Flavodoxin, here from an unclassified member of the Spirochaetota, poses a two-sided chemical problem. The site is built almost entirely from loops and is rich in aromatic rings, so a binder must bury a good deal of greasy surface. Among and around those rings lie threonines, histidines, an asparagine and exposed backbone, which are poorly served by grease alone. Flavodoxins are small electron-transfer proteins that carry a flavin cofactor. Everything below, structures and outcomes alike, was computed, and no binding was measured.

Target sequence: MNARVAYYSATGNTRKVAAAIASAVGADAVDIASYVPDSAPVDVLFIGAAVYATHDHGVHKTVKDFIAGLDPESVKRAAIFSTGFIQSEATAMLRGLLTGRGIPVAEESFFCLGRFALFNLGHPNAKDLEAAAAFGKEALGNATR

The starting binder is a 70-residue bundle of three helices.

Starting binder sequence: GDAYAEALIAFLRKMMELPVSESDEAKIRRIFAAQPSPKAKRKVGAEIVRELDKGELTLDEVLNEVLAAQ

The predicted pose of the binder on its target:
């Protein structure tokens, strides 16, 4: 099984979660801006978004552009993770963007709180990162034939 | 002023990209000044952002609702 982890992170929270997933599945975590597709299709592409509510449920343009540019033949399955100030409808939007590209999306997704200044202090915490690792392993395991 | 109020104002402007007027700032500071503890401040900050995420009310309307509940 071949996995890749690509993320957008404004304040570092999503990067921490991406690193925990990548470590759990034996992959590297890369910023979306640095993502270069492999010559062979990836079995699971983990896509991480930092979400800041209101317009487009806080899904940043960088993430939308990344998904719009994905070759559906290069990704067998996507798995969504995110961090934010509060939980939002961003996962549903990201799922719609991916399925609209013809990319199957794992039924389960992962979200945890991310710190902003005095809000959500300590997040992502150890339990969040442990849960992110478990999410990664489960998503990769479910893609195994 | 109140560090939580200033942090919320910064979040609204920078991360949510909302216009935050001087009147909105004053309302936010008044809301946070009325909170009895750091935990209460964190809770009300999360409530404000959650209501804005629903997309049904403007910032001014959300702040007025919170002030009215005090």
């Amino acid at each position: 099984m071949n996995a890749r982890v690509a993320y957008y992170s404004a304040t570092g929270n999503t990067r921490k979660v991406a690193a925990a997933i990548a470590s759990a599945v034996g992959a590297d975590a890369v910023d979306i801006a640095s993502y270069v597709p492999d010559s062979a299709p990836v079995d699971v592409l983990f896509i991480g978004a930092a979400v800041y509510a209101t317009h487009d449920h806080g899904v940043h343009k960088t993430v939308k552009d990344f998904i719009a540019g994905l070759d559906p033949e290069s990704v067998k399955r996507a798995a969504i993770f995110s961090t934010g100030f509060i939980q939002s409808e961003a996962t549903a939007m990201l799922r719609g963007l991916l399925t609209g590209r013809g990319i199957p999306v794992a039924e389960e997704s992962f979200f945890c709180l991310g710190r902003f200044a005095l809000f959500n202090l300590g997040h992502p915490n150890a339990k969040d990162l442990e849960a992110a690792a478990a999410f990664g392993k489960e998503a990769l395991g479910n893609a195994t034939r | 002023g109140d560090a939580y109020a200033e942090a919320l104002i910064a979040f609204l402007r920078k991360m949510m990209e909302l216009p935050v007027s001087e009147s909105d700032e004053a309302k936010i500071r008044r809301i946070f000044a009325a909170q009895p503890s750091p935990k209460a401040k964190r809770k009300v900050g999360a409530e404000i952002v959650r209501e804005l995420d629903k997309g049904e009310l403007t910032l001014d309307e959300v702040l007025n609702e919170v002030l009215a509940a005090q």

Its helix 1 supplied most of the modelled interface. The binder's Y4, A7 and L8 lay against the target's F119, with Y4 also touching L118. Further along, F11 met F85 and F116, M15 met Y52 and F116, and M16 and L18 reached the loop at A53 and T54. From helix 2, F32 added another contact to F119. Helix 3 brought V49, R50 and D53 to the target's I86, with V49 also on F85 and D53 also on A53. This starting binder was the first template.

The first step was the substitution Y4F, near the start of the binder's helix 1. The variant was predicted to bind about as well as the template, which stayed as it was. Y4 had rested on the target's L118 and F119, and F4 rested on the same two residues. The change removes only a hydroxyl and keeps the ring, so the ring probably supplies most of what this position offers.

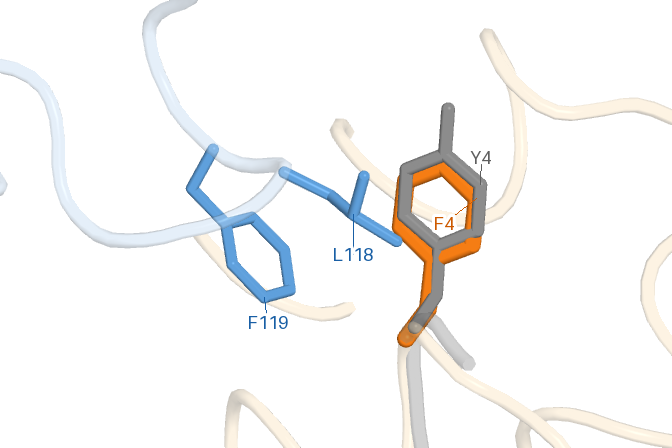
Close-up of Y4F, with the binder's old side chain in gray, the new one in orange and the target's L118 and F119 in blue. In every panel, a dashed line is a polar contact in that particular model; the text follows the consensus of the predictions, so the two can differ.

The next step was F32W, in the binder's helix 2. The variant was expected to be a much weaker binder, and the template kept F32. In the template, F32 lay against the target's F119. With W32 the model settled on no reliable placement, so there are no new contacts to compare. Tryptophan is larger than phenylalanine, and the extra bulk may not have fitted here.

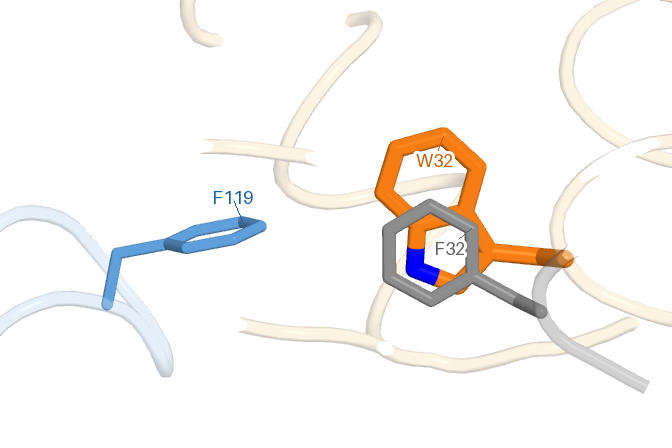
Close-up of F32W, showing the old and new side chains beside the target's F119.

L8W followed, in the middle of helix 1. By the model, this variant was far less likely to bind, and L8 stayed. L8 had been in contact with the target's F119, whereas W8 came without a trustworthy pose. A likely reason is again size, since a broad, rigid indole replaced a compact aliphatic side chain.

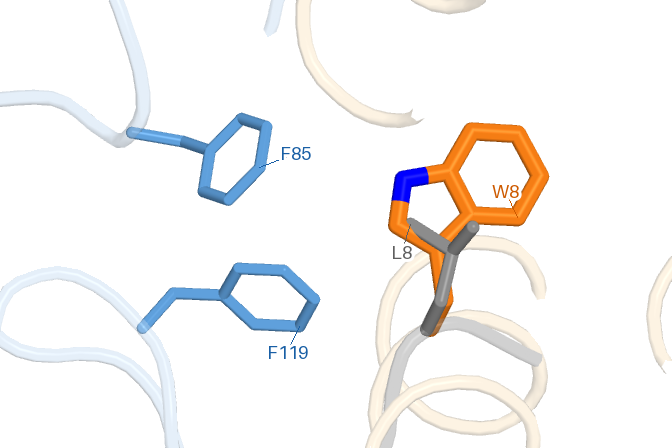
Close-up of L8W, showing the old and new side chains with the target's F85 and F119.

The same position was then changed by L8M. The variant was predicted to bind better than the template and became the new template. L8 had touched only F119 on the target, while M8 reached both F119 and F85. Methionine is unbranched and flexible, which may have let it follow the two rings while staying nonpolar.

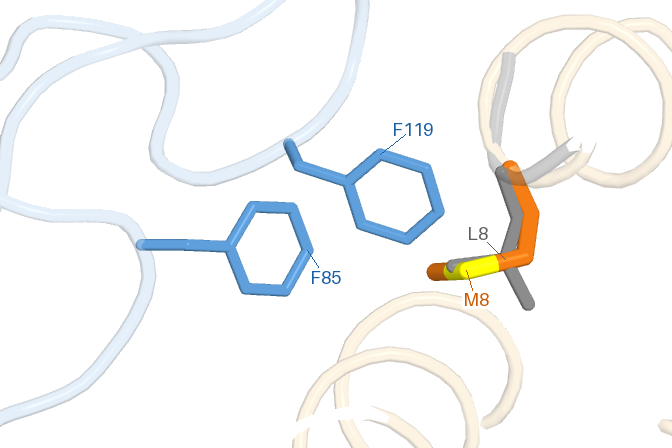
Close-up of L8M, showing the old and new side chains with the target's F85 and F119.

With M8 in place, the next step was A7I, one residue earlier in helix 1. It was expected to be a much weaker binder, so A7 was kept. A7 sat against the target's F119, and the model gave no dependable position for the variant carrying I7. Isoleucine is considerably bulkier than alanine, and there may simply be little room between the helix and the target at this point.

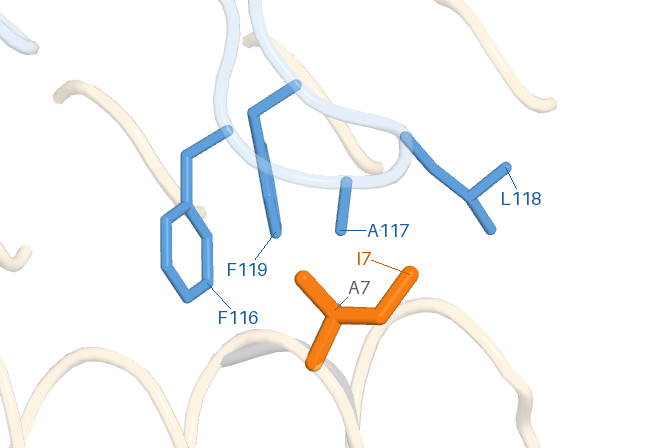
Close-up of A7I, the variant laid onto the earlier design's pose, with the target's F116, A117, L118 and F119.

F32L returned to the helix 2 position. The variant was predicted to bind much worse, and the template again kept F32. The contact at stake was the one between F32 and the target's F119, and the leucine variant yielded no convincing complex in which to look for a replacement. Leucine is nonpolar but has no ring, so grease alone does not seem to be enough here. Together with F32W, this suggests that the position calls for an aromatic side chain of about phenylalanine's size.

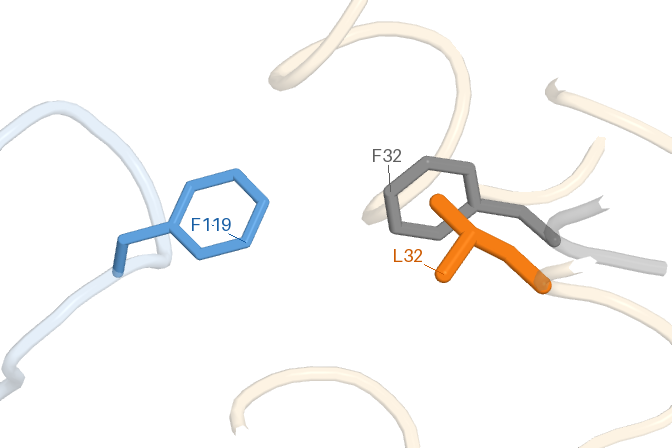
Close-up of F32L, showing the old and new side chains beside the target's F119.

K14Q came next, towards the end of helix 1. The model rated the variant about as likely to bind as the template, and K14 remained. K14 had made no lasting contact with the target, and Q14 only grazed F116. The swap removed a positive charge, but at a place so lightly engaged with the target that little change is unsurprising.

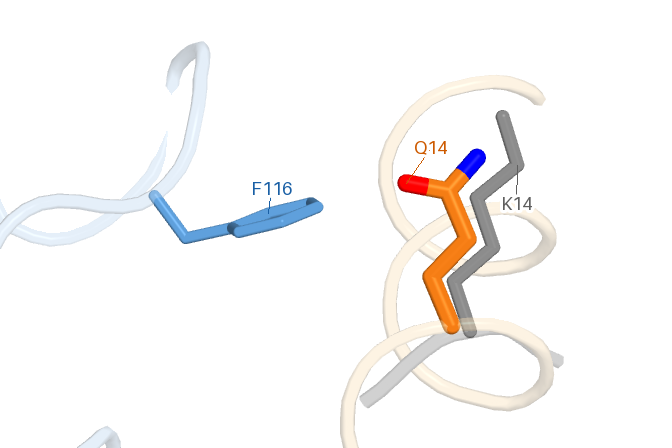
Close-up of K14Q, showing the old and new side chains near the target's F116.

The following step, R50I, was in helix 3. The variant was expected to be a far weaker binder, and R50 stayed in the template. In that template R50 only brushed the target's I86, a contact that hardly looks important. On paper, isoleucine should suit a neighbouring isoleucine, yet the model found no pose it could trust. The contacts do not explain so large a predicted loss.

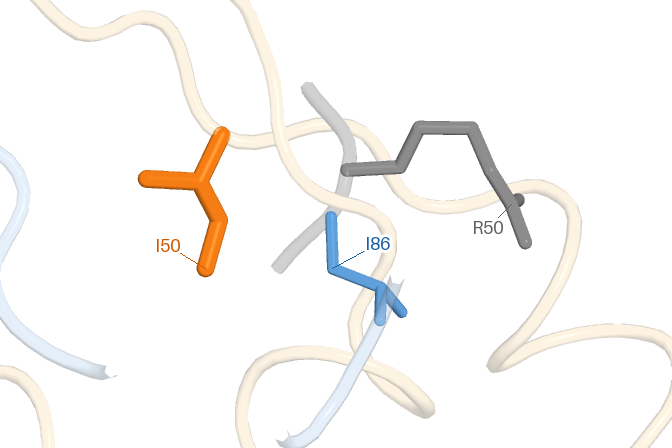
Close-up of R50I, the variant laid onto the earlier design's pose, with the target's I86.

M8E then put an acid at the position where methionine had been accepted. It was predicted to bind much worse, and M8 was retained. M8 had been lying against the target's F85 and F119, and with E8 no firm placement emerged. Burying a negative charge against two aromatic rings is costly, which is the probable reason.

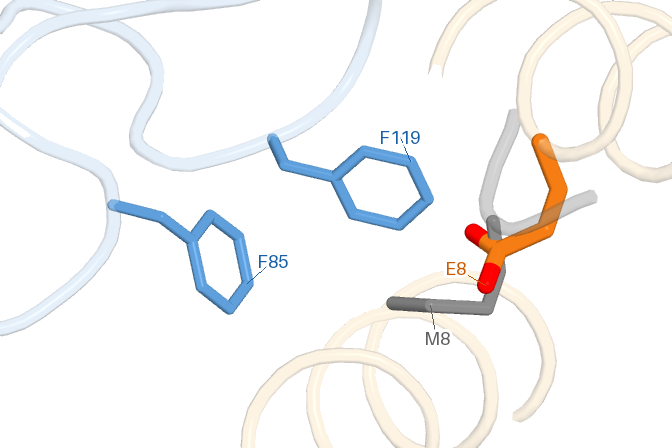
Close-up of M8E, showing the old and new side chains with the target's F85 and F119.

A46T was a small change in helix 3. The variant was predicted to bind better and became the template, now carrying both M8 and T46. A46 had only skimmed the target's F85 and I86, and T46 did the same. Threonine adds a little bulk and a hydroxyl, but the contacts do not show how either one helped.

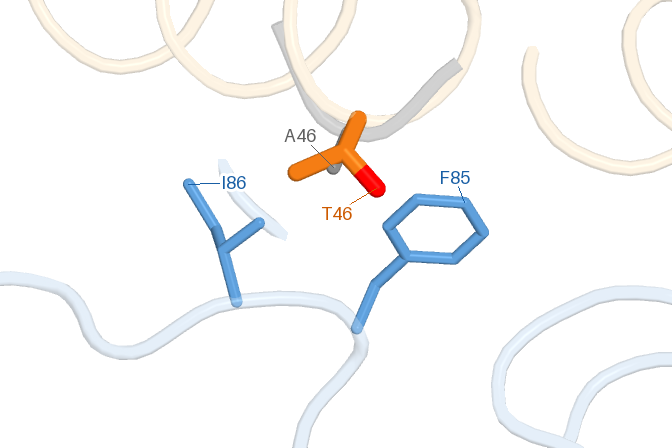
Close-up of A46T, showing the old and new side chains with the target's F85 and I86.

A7L brought a different large side chain to position 7. By the model, the variant was much less likely to bind, and A7 stayed. As before, what stood to be lost was the close approach of A7 to the target's F119, and no reliable pose came back for L7. Isoleucine and leucine are branched differently and both failed here, which points to size rather than shape as the likely difficulty.

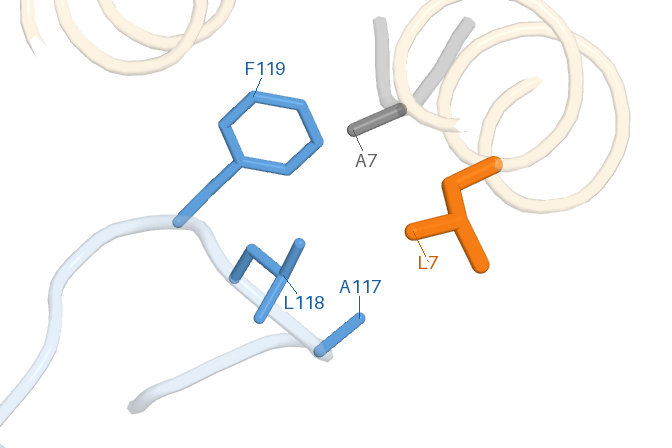
Close-up of A7L, showing the old and new side chains with the target's A117, L118 and F119.

The next step combined three substitutions: Y4M and F11L in helix 1, and R50N in helix 3. The combination was expected to be a far weaker binder, and none of the three was carried forward. In the template, Y4 met the target's L118 and F119, F11 met Y52, F85 and F116, and R50 met I86. The model could not place the triple variant with confidence. Two aromatic rings were lost at once from a surface rich in aromatics, which may well have mattered, but the three changes were made together and the loss cannot be assigned to any one of them.

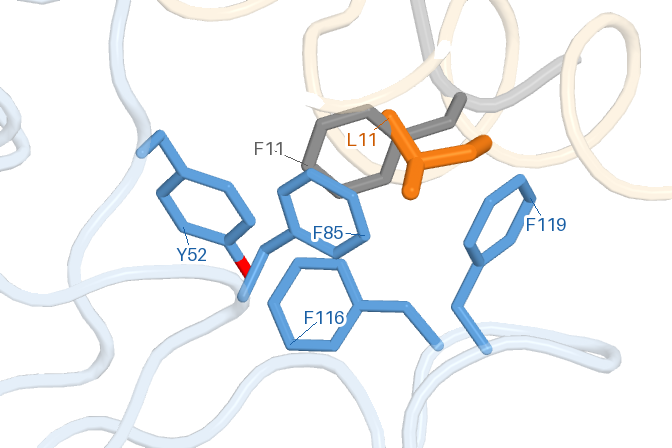
Close-up of F11L, showing the old and new side chains with the target's Y52, F85, F116 and F119.

M15E, near the end of helix 1, replaced a greasy side chain with an acid. The variant was predicted to bind better, and E15 joined M8 and T46 in the template. M15 had rested on the target's Y52 and F116, while E15 kept F116 and exchanged Y52 for T11. Nearby, the binder's M16 now touched Y52, and E17 formed a hydrogen bond to H60. M8 gained contact with F85, though V49 lost its contact with I86. A polar side chain probably suits this edge of the site, where T11 offers a polar neighbour.

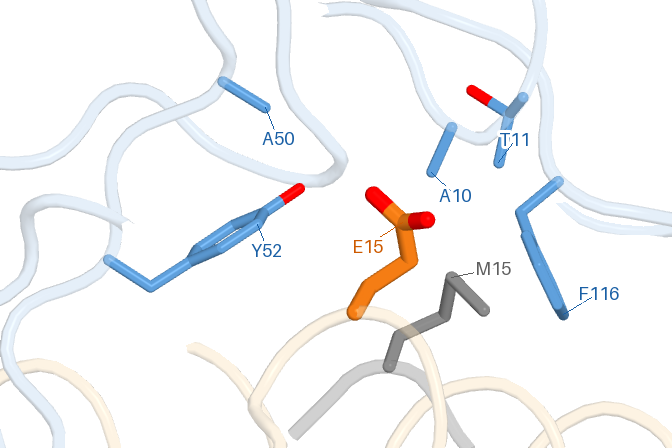
Close-up of M15E, showing the old and new side chains with the target's A10, T11, A50, Y52 and F116.

Another combined step brought together Y4W and K14Q in helix 1 and R42Q in helix 3. The triple variant was expected to be a stronger binder than the template, and all three substitutions were carried forward. W4 kept the contacts of Y4 with the target's L118 and F119, and Q14 only grazed F116. The clearest change was at position 42. R42 had merely skimmed L118 and F119, whereas Q42 lay against F119 and hydrogen-bonded to N120, both to its side chain and to its backbone. V49 also regained I86. An uncharged amide is a natural partner for asparagine, so Q42 is a plausible contributor, but it was not tested alone. K14Q by itself had earlier changed little, and the share due to Y4W is unknown.

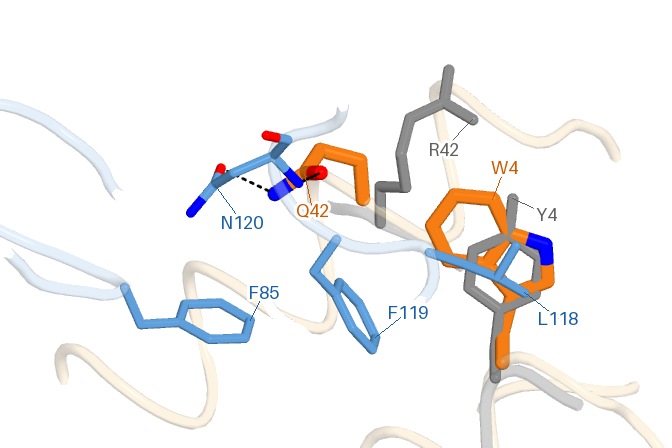
Close-up of R42Q and Y4W, showing the old and new side chains with the target's F85, L118, F119 and N120.

Three more substitutions were then made together: F11W in helix 1, with Q42N and L52K in helix 3. The variant was predicted to bind much worse, and the template kept F11, Q42 and L52. F11 had been in contact with the target's Y52, F85 and F116, Q42 with F119 and N120, and L52 only lightly with T54. None of these contacts could be followed into the variant, because its pose was not dependable. Asparagine is shorter than glutamine and may not have reached as far, but the bulkier ring and the new lysine are equally open explanations.

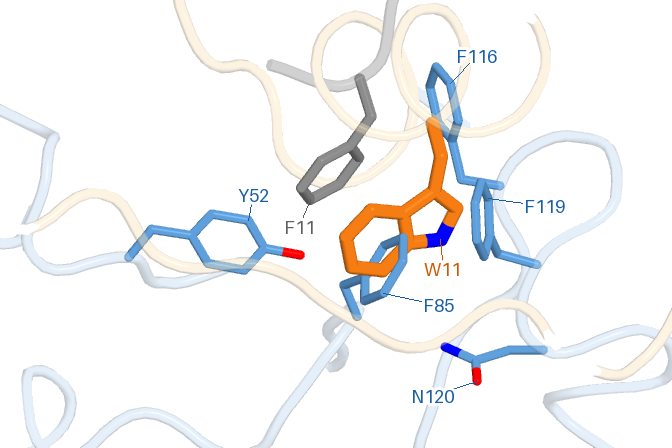
Close-up of F11W, the variant laid onto the earlier design's pose, with the target's Y52, F85, F116, F119 and N120.

M8K placed a base at position 8. By the model, the variant was far less likely to bind, and M8 stayed. M8 touched the target's F85 and F119, and the lysine variant gave no pose worth interpreting. An acid had failed here too, so the likely trouble is charge of either sign against these nonpolar rings.

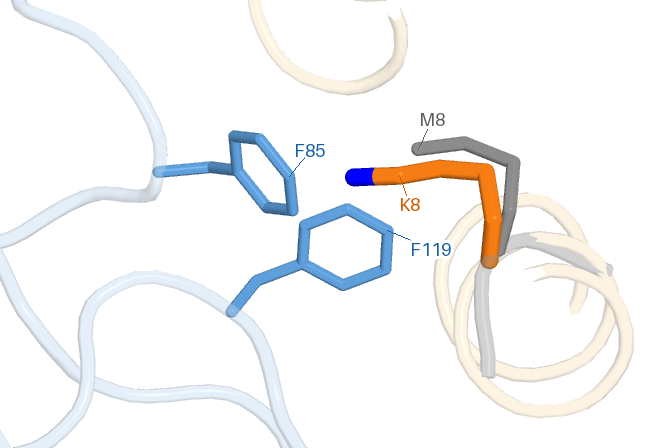
Close-up of M8K, the variant laid onto the earlier design's pose, with the target's F85 and F119.

The best design overall was therefore the template formed when Y4W, K14Q and R42Q were added. It differs from the starting binder by those three substitutions together with L8M, M15E and A46T, and it was predicted to bind far better than the start.

Final binder sequence: GDAWAEAMIAFLRQEMELPVSESDEAKIRRIFAAQPSPKAKQKVGTEIVRELDKGELTLDEVLNEVLAAQ

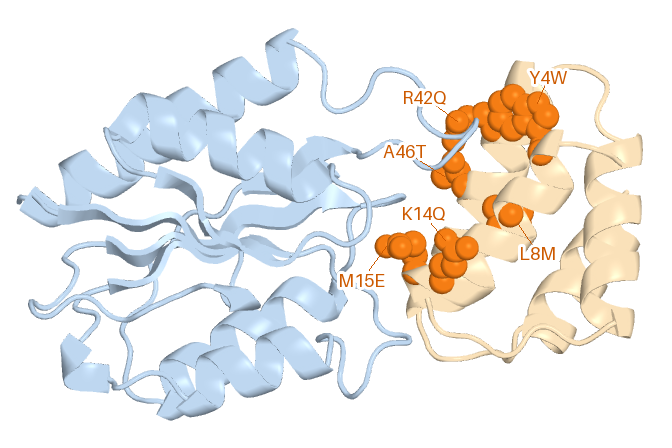
The whole final complex, with the target in pale blue, the binder in pale orange and the side chains that differ from the starting design as orange spheres.

What the predictions favor is a helix that lays nonpolar side chains of carefully chosen size over the target's F85, F116 and F119, with polar groups at the edges. Position 7 should stay small, as both larger aliphatics failed against F119. Position 8 wants a flexible, uncharged, nonpolar side chain: methionine did better than leucine, while tryptophan, glutamate and lysine all did much worse. Position 32 favors phenylalanine over both a larger ring and a ringless leucine. At position 4, tyrosine and phenylalanine were about equal, and tryptophan was accepted in a successful combination. F11 touches Y52, F85 and F116 and is best left alone, although its replacements were only tried alongside other changes.

Around these rings, the polar contacts deserve equal care. Glutamate at position 15 suits the edge near T11, and in the final model its backbone also hydrogen-bonds to H55. E17 pairs with H60, and D53 hydrogen-bonds to S88 and to the backbone of A53 on the target. Glutamine at position 42 looks well matched to N120, with the reservation that it arrived in company. Threonine at 46 and arginine at 50 are favored for reasons the contacts do not reveal. The things to avoid are charge against F85 and F119, extra bulk where the helix runs close to the target, and the assumption that a lightly touching residue can be changed freely.